# Designing a helical minibinder against a PadR family regulator

This site on a bacterial PadR family transcriptional regulator posed a mixed chemical problem. An exposed tryptophan lay on a strand with backbone groups open to hydrogen bonding, next to a glycine- and proline-containing loop and a patch of basic side chains and tyrosines. A binder had to cover the rings without leaving the nearby polar groups buried and unpaired.

Target sequence: MKEQNELKKGSTQTLILAVLSDSPSHGYAIAREIERRSASALKMGEGALYPALRALETDGFISSAWEVQISGPARKVYTLTGKGHGELARQRSAWQKFSDAVNSVIGGAPHGQPT

Starting binder sequence: DEYEEIRKEVLEEIEELAEALLEKIKEEEHKEHGHGKLSSKIMTEAYDWVKEAEIAYAAAAKYPNYHDKHYIDELIDFKEHLVEAIEKIEEEAQ

Here is the predicted structure of the unmutated complex.
Amino acid sequence: MKEQNELKKGSTQTLILAVLSDSPSHGYAIAREIERRSASALKMGEGALYPALRALETDGFISSAWEVQISGPARKVYTLTGKGHGELARQRSAWQKFSDAVNSVIGGAPHGQPT
Amino acid sequence: DEYEEIRKEVLEEIEELAEALLEKIKEEEHKEHGHGKLSSKIMTEAYDWVKEAEIAYAAAAKYPNYHDKHYIDELIDFKEHLVEAIEKIEEEAQ
Repeated sequence: MKEQNELKKGSTQTLILAVLSDSPSHGYAIAREIERRSASALKMGEGALYPALRALETDGFISSAWEVQISGPARKVYTLTGKGHGELARQRSAWQKFSDAVNSVIGGAPHGQPT
Repeated sequence: DEYEEIRKEVLEEIEELAEALLEKIKEEEHKEHGHGKLSSKIMTEAYDWVKEAEIAYAAAAKYPNYHDKHYIDELIDFKEHLVEAIEKIEEEAQ
């Protein structure tokens, strides 16, 4: 019960960290990429996005800065920190162990990514 | 539309907060013989916040009709973060 709740708490932050591990991005682009990668199964509302970004920044997992654009106003760009890379690795490992444990009980095969 | 008014309000708030923070930095720099209450690290953070705020609202002045919702959400989030940072700096000065 308590362990299941802890795993659910980390899902939104883990998704943000995963997107930022590929490149810096502004908030809307992060949400759009999560939706794209999940084939629209995961949609992040505006009320969830910015609180998660601020929590990650407060914990030192990401940083942000206003970046000048070729046209239009400056945009706030988020970047994964070294600490954030470590946390993403930890979260990926925890998810894999949990997924394997669940599959062992229910009889499903582990799913790997295509190479 | 409603985002035009929200844009104007939030940019004014960011500018006012940044100006107030800059005045506090100048007061701390002019205190005699170590009477300033803010460490060198905190003063550097405060200047960085002023610079970030100035980038945000100075660039916006060149695009007065740009009121995309996602951009305005970025401004609102930044303003809220700036308020928190200023509060933390002021606590350190007590």

All structures and outcomes here came from computational prediction, and none was measured in an assay. Each mutant was made from the best design so far, called the reference, and compared with it.

At the start, the binder's second and third helices flanked target Trp66, and the loop joining them rested on the target loop around Pro73. Acidic residues on helix 3 met target Arg54, Arg75 and Lys76.

## The connecting loop and its flanking helices

The first mutant was Tyr63Leu/Asp77Met. In the binder loop, Tyr63 had lain against target Ser71, Gly72 and Pro73 and hydrogen-bonded to the Gly72 backbone. On helix 3, Asp77 had touched target Tyr50 and formed salt bridges with Arg54 and Lys76. The pair was predicted to destabilize the complex severely, and no reliable binding mode emerged. Neither new side chain could reproduce the old polar bonds, a plausible cause, though the two effects were not separated.

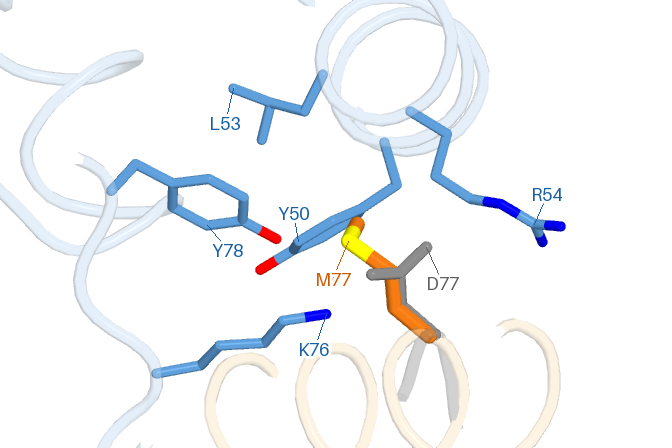
Binder Asp77Met overlaid on the reference pose, with the old side chain in gray, the new one in orange, and target residues including Tyr50, Arg54 and Lys76 in blue. The close-ups each come from a single predicted structure, whose polar contacts are dashed; a bond that most other predictions lack is treated as absent in the text.

Glu15Lys/Tyr66Asp/Phe78Gln altered three parts of the binder. Glu15 on helix 1 had made no lasting contact, loop residue Tyr66 had rested on target Pro73, and Phe78 on helix 3 had leaned on target Trp66 and Lys76. The mutant underperformed in silico by a wide margin and could not be placed on the target with confidence. Lost ring packing on the proline may have contributed, but this result alone could not identify the responsible change.

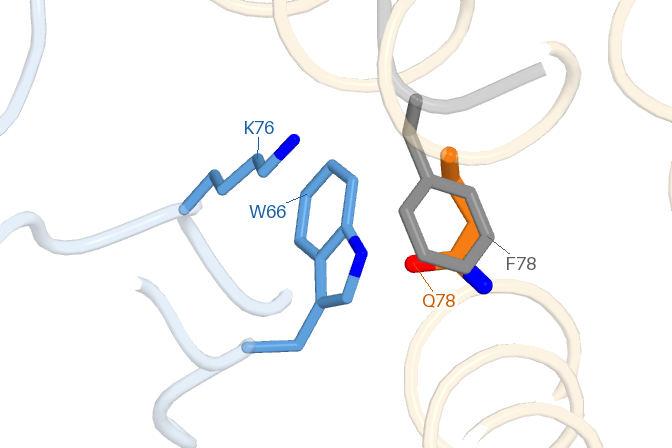
Binder Phe78Gln superimposed on the reference pose beside target Trp66 and Lys76.

Glu52Leu replaced a helix 2 residue that had contacted target Ala65 and Trp66 and hydrogen-bonded to the Trp66 backbone. This single change was computed to be highly unfavorable, leaving no dependable pose. Leucine has no polar atoms in its side chain, so it probably left the edge of the target strand without a partner.

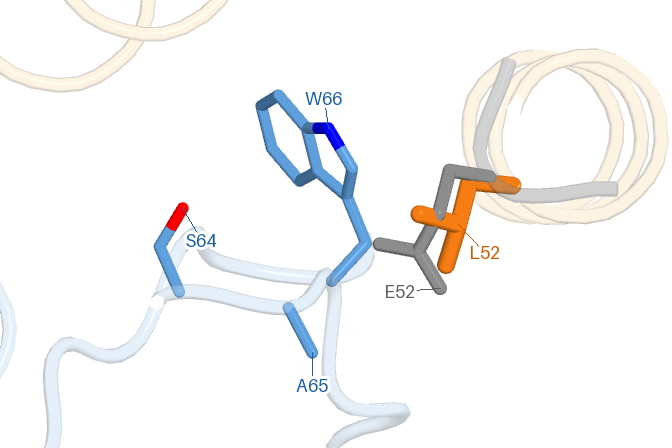
Binder Glu52Leu laid onto the reference pose near target Ser64, Ala65 and Trp66.

## Helix 3 along the basic patch and tyrosines

In Asp48Asn/His81Asp, Asp48 on binder helix 2 had lacked a steady partner, while His81 on helix 3 had only grazed target Arg54, Glu57 and Lys76. The mutant was predicted to bind more tightly, and both changes were carried forward. Binder Asp81 formed salt bridges with target Arg54 and Lys76, whereas Asn48 still made no regular contact.

The neighboring binder acids rearranged: Asp77 lost its bridge to target Lys76, Glu80 and Glu84 lost theirs to target Arg54, and Glu74 gained contact with target Trp66. A carboxylate placed between two basic groups was a likely source of the gain, although neither change was tested alone.

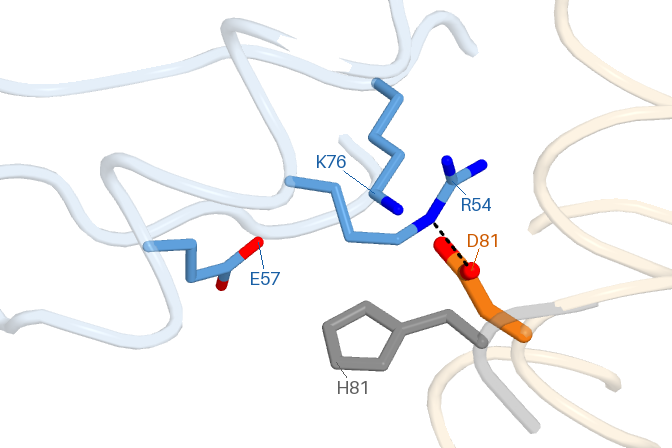
Binder His81Asp with target Arg54, Glu57 and Lys76.

His70Leu/Glu84Phe put two hydrophobic residues on helix 3. Binder His70 had sat against target Tyr28, and Glu84 had no persistent contact in the new reference. The combination was predicted to bind far more weakly. With no trustworthy pose, there were no contacts to explain why.

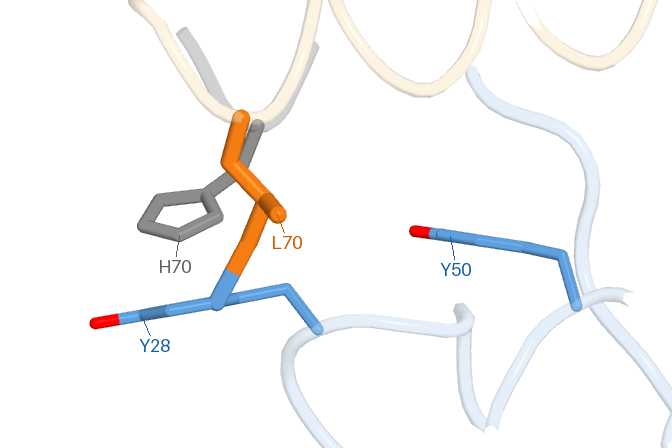
Binder His70Leu next to target Tyr28 and Tyr50.

His70Leu was then made alone, again removing the imidazole beside target Tyr28. It underperformed the reference in silico, though less severely than the double mutant. The leucine touched target Gly27, Tyr28 and Tyr50, and binder Tyr66 and Asp68 picked up polar contacts with target Arg75. However, binder Glu74 lost its packing on target Arg75 and its hydrogen bond to the Lys76 backbone, and binder Asp81 lost its bridge to that lysine. These losses apparently outweighed the broader hydrophobic contact.

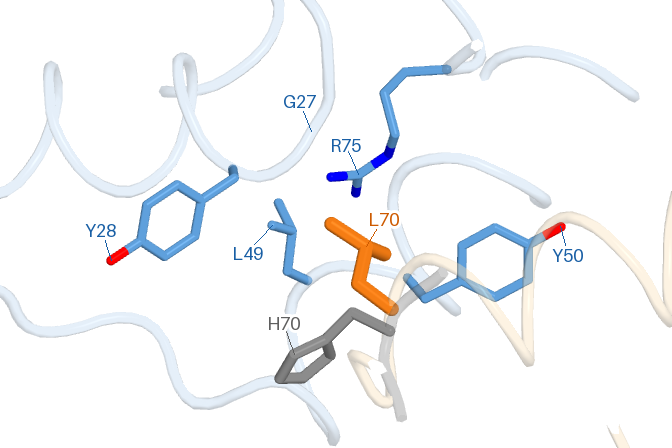
Binder His70Leu among target Gly27, Tyr28, Tyr50 and Arg75, with the old binder overlaid on the new pose.

## Around target Trp66

Ile55Leu exchanged one isomer for another on helix 2, where the isoleucine had pressed against target Trp66. The change was predicted to destabilize the complex strongly. Leucine still reached the tryptophan, but the binder shifted. Its Glu52 left target Ala65 and Trp66, giving up the backbone hydrogen bond and pairing with target Lys76 instead. The β-branched shape of isoleucine may have held the helix in register with the strand.

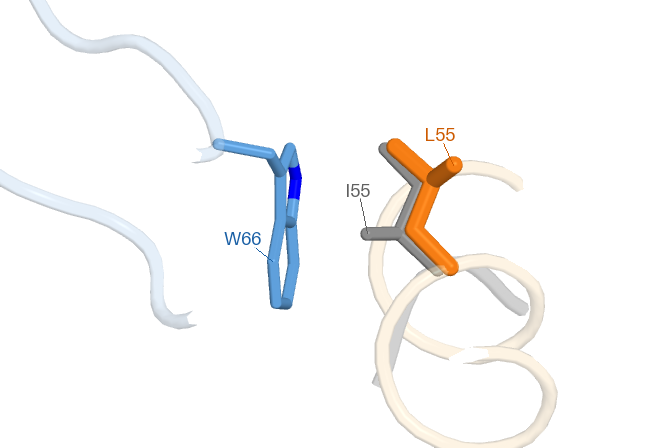
Binder Ile55Leu at target Trp66, with the old binder superimposed on the new pose.

Ala56Asn/Glu74Met changed one residue on each interface helix. Both had touched target Trp66, and Glu74 had also formed a salt bridge with target Arg75 and a hydrogen bond to the Lys76 backbone. The mutant was computed to be very unfavorable, and its placement was uncertain. Methionine could make neither polar bond, and asparagine may have crowded the indole; either could have accounted for the result.

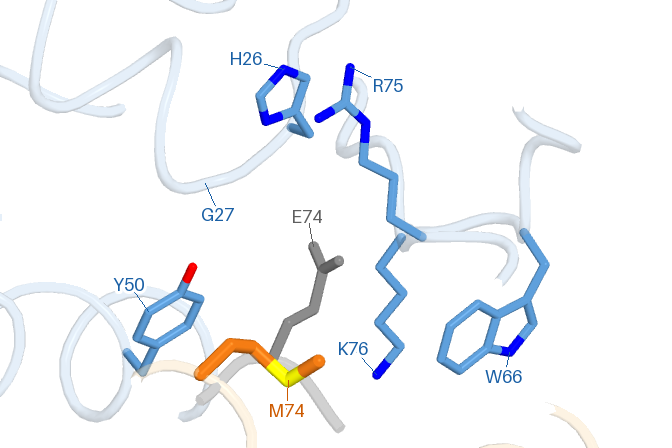
Binder Glu74Met with surrounding target residues, including Trp66, Arg75 and Lys76.

## The target loop at Gly72 and Pro73

Ala59Leu/Ala60Arg enlarged two residues near the end of binder helix 2. Ala59 had contacted target Ala74, and Ala60 had just brushed target Pro73. Predicted binding was much weaker, with no well-defined complex. The helix possibly passed too close to the target loop to accommodate one or both larger side chains.

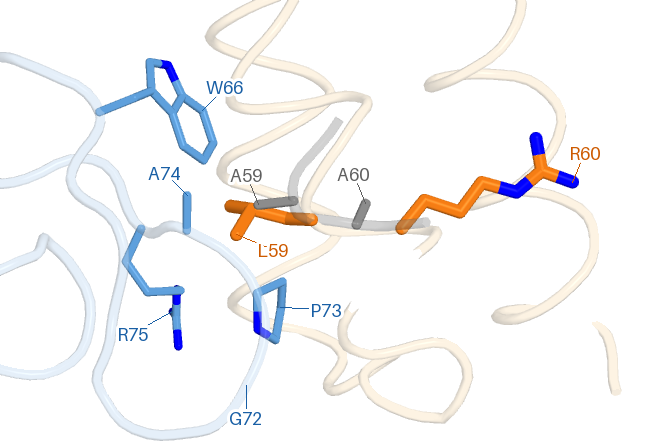
Binder Ala59Leu/Ala60Arg placed on the reference pose by target Trp66, Gly72, Pro73 and Ala74.

Tyr63Arg/Tyr66Gln replaced both tyrosines of the binder loop. Each had lain against target Pro73, and Tyr63 had also packed against and hydrogen-bonded to target Gly72. The mutant greatly underperformed in silico and yielded no credible pose. Aromatic rings stack well on proline, and flexible polar side chains were probably poor substitutes for those flat faces.

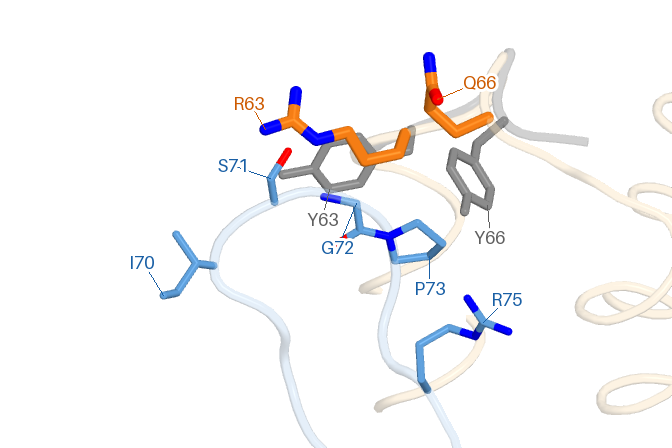
Binder Tyr63Arg/Tyr66Gln overlaid on the reference pose near target Ser71, Gly72, Pro73 and Arg75.

Tyr63Leu/His70Met/Tyr71Gly spanned the binder loop and the start of helix 3. Tyr63 had covered target Gly72 and Pro73, His70 had met target Tyr28, and Tyr71 had rested on target Pro73 and Arg75. Together the changes were predicted to destabilize the complex greatly, and no convincing arrangement was found. Three rings were removed at once, and glycine may also have loosened the helix, so no single change could be blamed.

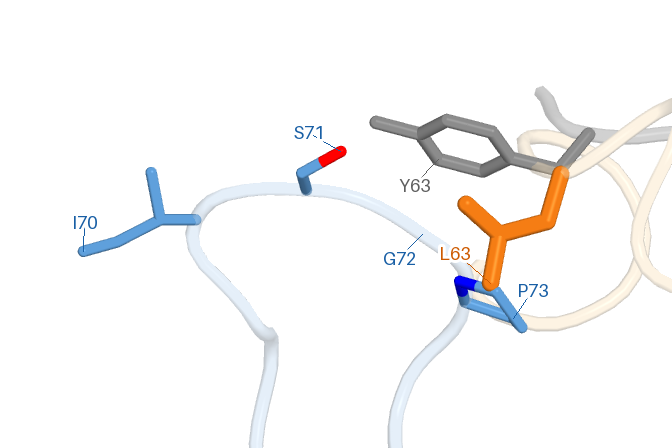
Binder Tyr63Leu laid onto the reference pose alongside target Ile70, Ser71, Gly72 and Pro73.

## The target strands and adjoining helix

Phe78Gln returned as a single change on helix 3, where the phenylalanine had packed against target Trp66. It outperformed the reference in silico and was kept. The glutamine preserved that packing and added a hydrogen bond to the tryptophan, which may explain the gain. Elsewhere, binder Trp49 reached target Glu57, binder Asp73 touched target Tyr50, and binder Asp77 regained its bridge to target Lys76, while binder Asp81 lost its bridge to target Arg54. The earlier triple mutant containing Phe78Gln had therefore probably suffered from its other changes, although its background also differed.

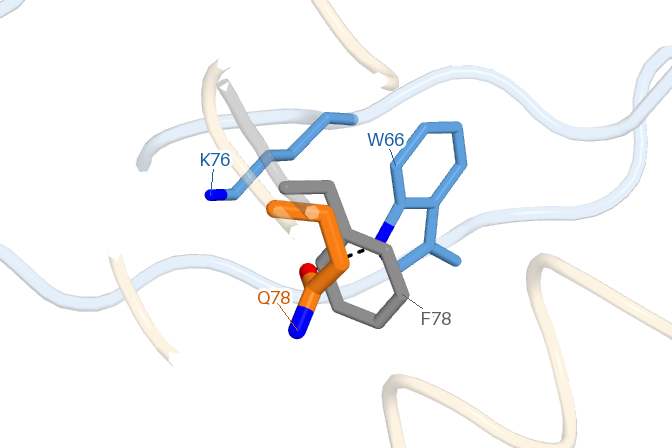
Binder Phe78Gln with target Trp66 and Lys76.

His70Thr/Leu75Phe changed two helix 3 residues that had contacted target Tyr28 and Trp66, respectively. The pair was computed to be unfavorable. Both contacts survived, and new hydrogen bonds joined binder Thr70 to target Arg75 and binder Gln78 to target Lys76. The contacts did not explain the decline.

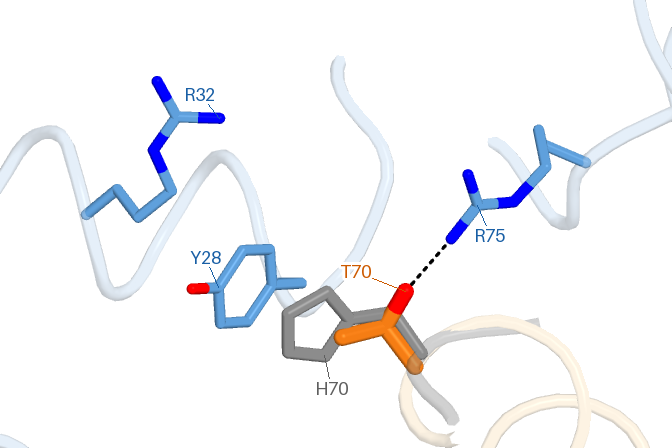
Binder His70Thr near target Tyr28, Arg32 and Arg75.

Glu45Tyr/Glu52Asn/Glu84Phe replaced three binder glutamates. On helix 2, Glu45 had made no consistent contact, while Glu52 had touched target Ala65 and bonded to the Trp66 backbone. On helix 3, Glu84 had again paired with target Arg54 in this reference. The mutant was predicted to stabilize the complex and became the reference.

Binder Tyr45 and Phe84 both settled against target Thr58, and Phe84 also lay along target Arg54. Binder Asn52 touched target Trp66 and hydrogen-bonded to the side chain and backbone of Ser64, keeping a polar link to the strand that leucine could not offer. Binder Asn48 now bonded to target Glu57 and the Ser64 backbone, and binder Lys41 paired with target Asp59. The wider interface probably helped, but no change could take sole credit. Glu84Phe had fared very differently alongside His70Leu, a caution against judging one change from a combination.

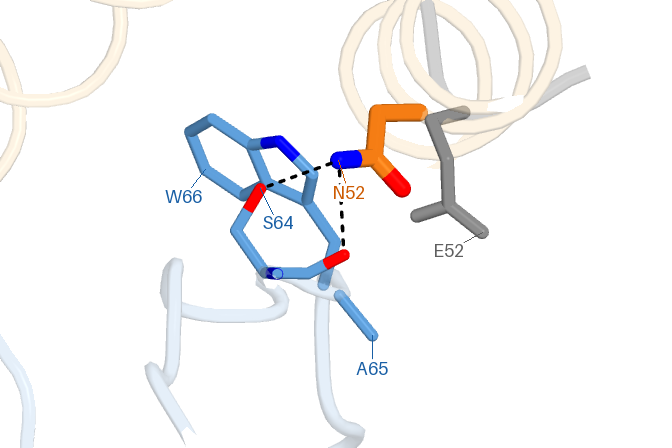
Binder Glu52Asn beside target Ser64, Ala65 and Trp66.

## The target backbone at Gly72 and Lys76

Tyr63His altered the binder loop residue that had covered target Gly72 and Pro73 and bonded to the Gly72 backbone. The change was computed to be roughly neutral, and the reference kept its tyrosine. Histidine made the same contacts, suggesting that a ring bearing a hydrogen-bonding group was sufficient here.

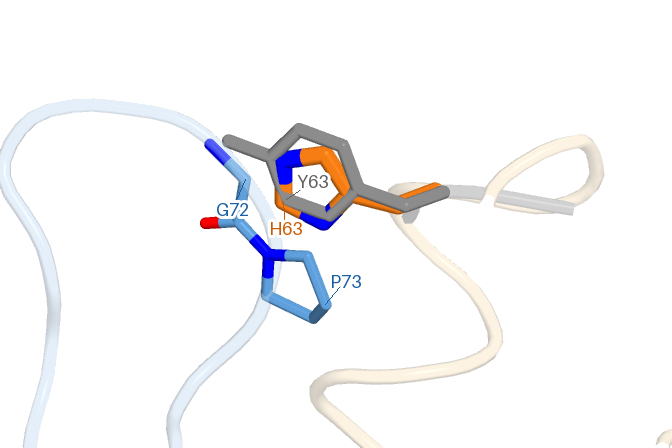
Binder Tyr63His with target Gly72 and Pro73.

Glu74Asp shortened the helix 3 acid that had lain against target Trp66, Arg75 and Lys76, with polar bonds to the latter two. It performed about as well as the reference in silico and was not adopted. Aspartate packed less on target Arg75 but kept that salt bridge and the hydrogen bond to the Lys76 backbone. Binder His70 gained a backbone hydrogen bond to target Arg75, while binder Tyr71 lost touch with target Trp66. The carboxylate seemed to matter more than side-chain length.

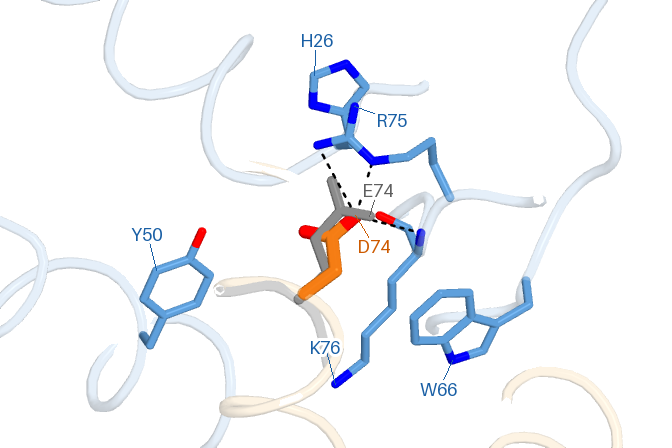
Binder Glu74Asp amid target His26, Tyr50, Trp66, Arg75 and Lys76.

## The whole interface

The best design was Glu45Tyr/Asp48Asn/Glu52Asn/Phe78Gln/His81Asp/Glu84Phe. It far outperformed the starting binder in silico, and its interface was predicted with confidence.

Final binder sequence: DEYEEIRKEVLEEIEELAEALLEKIKEEEHKEHGHGKLSSKIMTYAYNWVKNAEIAYAAAAKYPNYHDKHYIDELIDQKEDLVFAIEKIEEEAQ

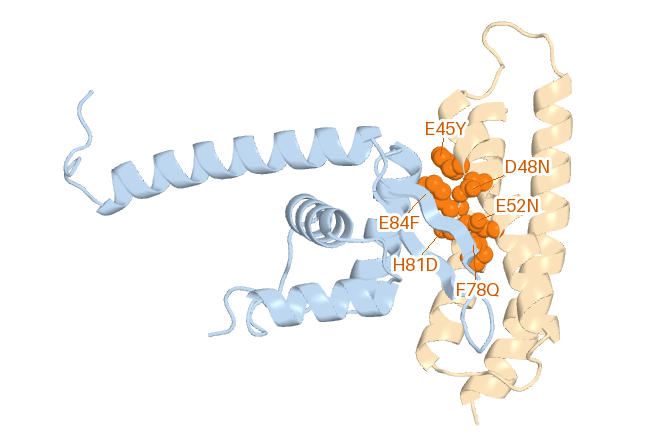
The final complex, with the target in pale blue, the binder in pale orange, and side chains that differ from the start as orange spheres.

Around target Trp66, the predictions favored close aliphatic packing from binder Ile55, Ala56 and Leu75, with a hydrogen-bonding glutamine at position 78. The target strand was best served by polar partners, here binder Asn48 and Asn52. The target loop suited rings at binder positions 63, 66 and 71, with either tyrosine or histidine at 63. The basic patch favored carboxylates at binder positions 74, 77 and 81, with either length accepted at 74. At the edges, the best design kept His70 against target Tyr28 and set the aromatic Tyr45, Trp49 and Phe84 around target Thr58.

The predictions argued against leucine at binder positions 52, 55 and 70, each tested alone. Less directly, combined changes warned against replacing the acids at 74 and 77 with hydrophobic residues, stripping rings from the binder loop, or enlarging the alanines at 56, 59 and 60. Overall, they favored added packing that preserved the binder's hydrogen bonding to the target backbone.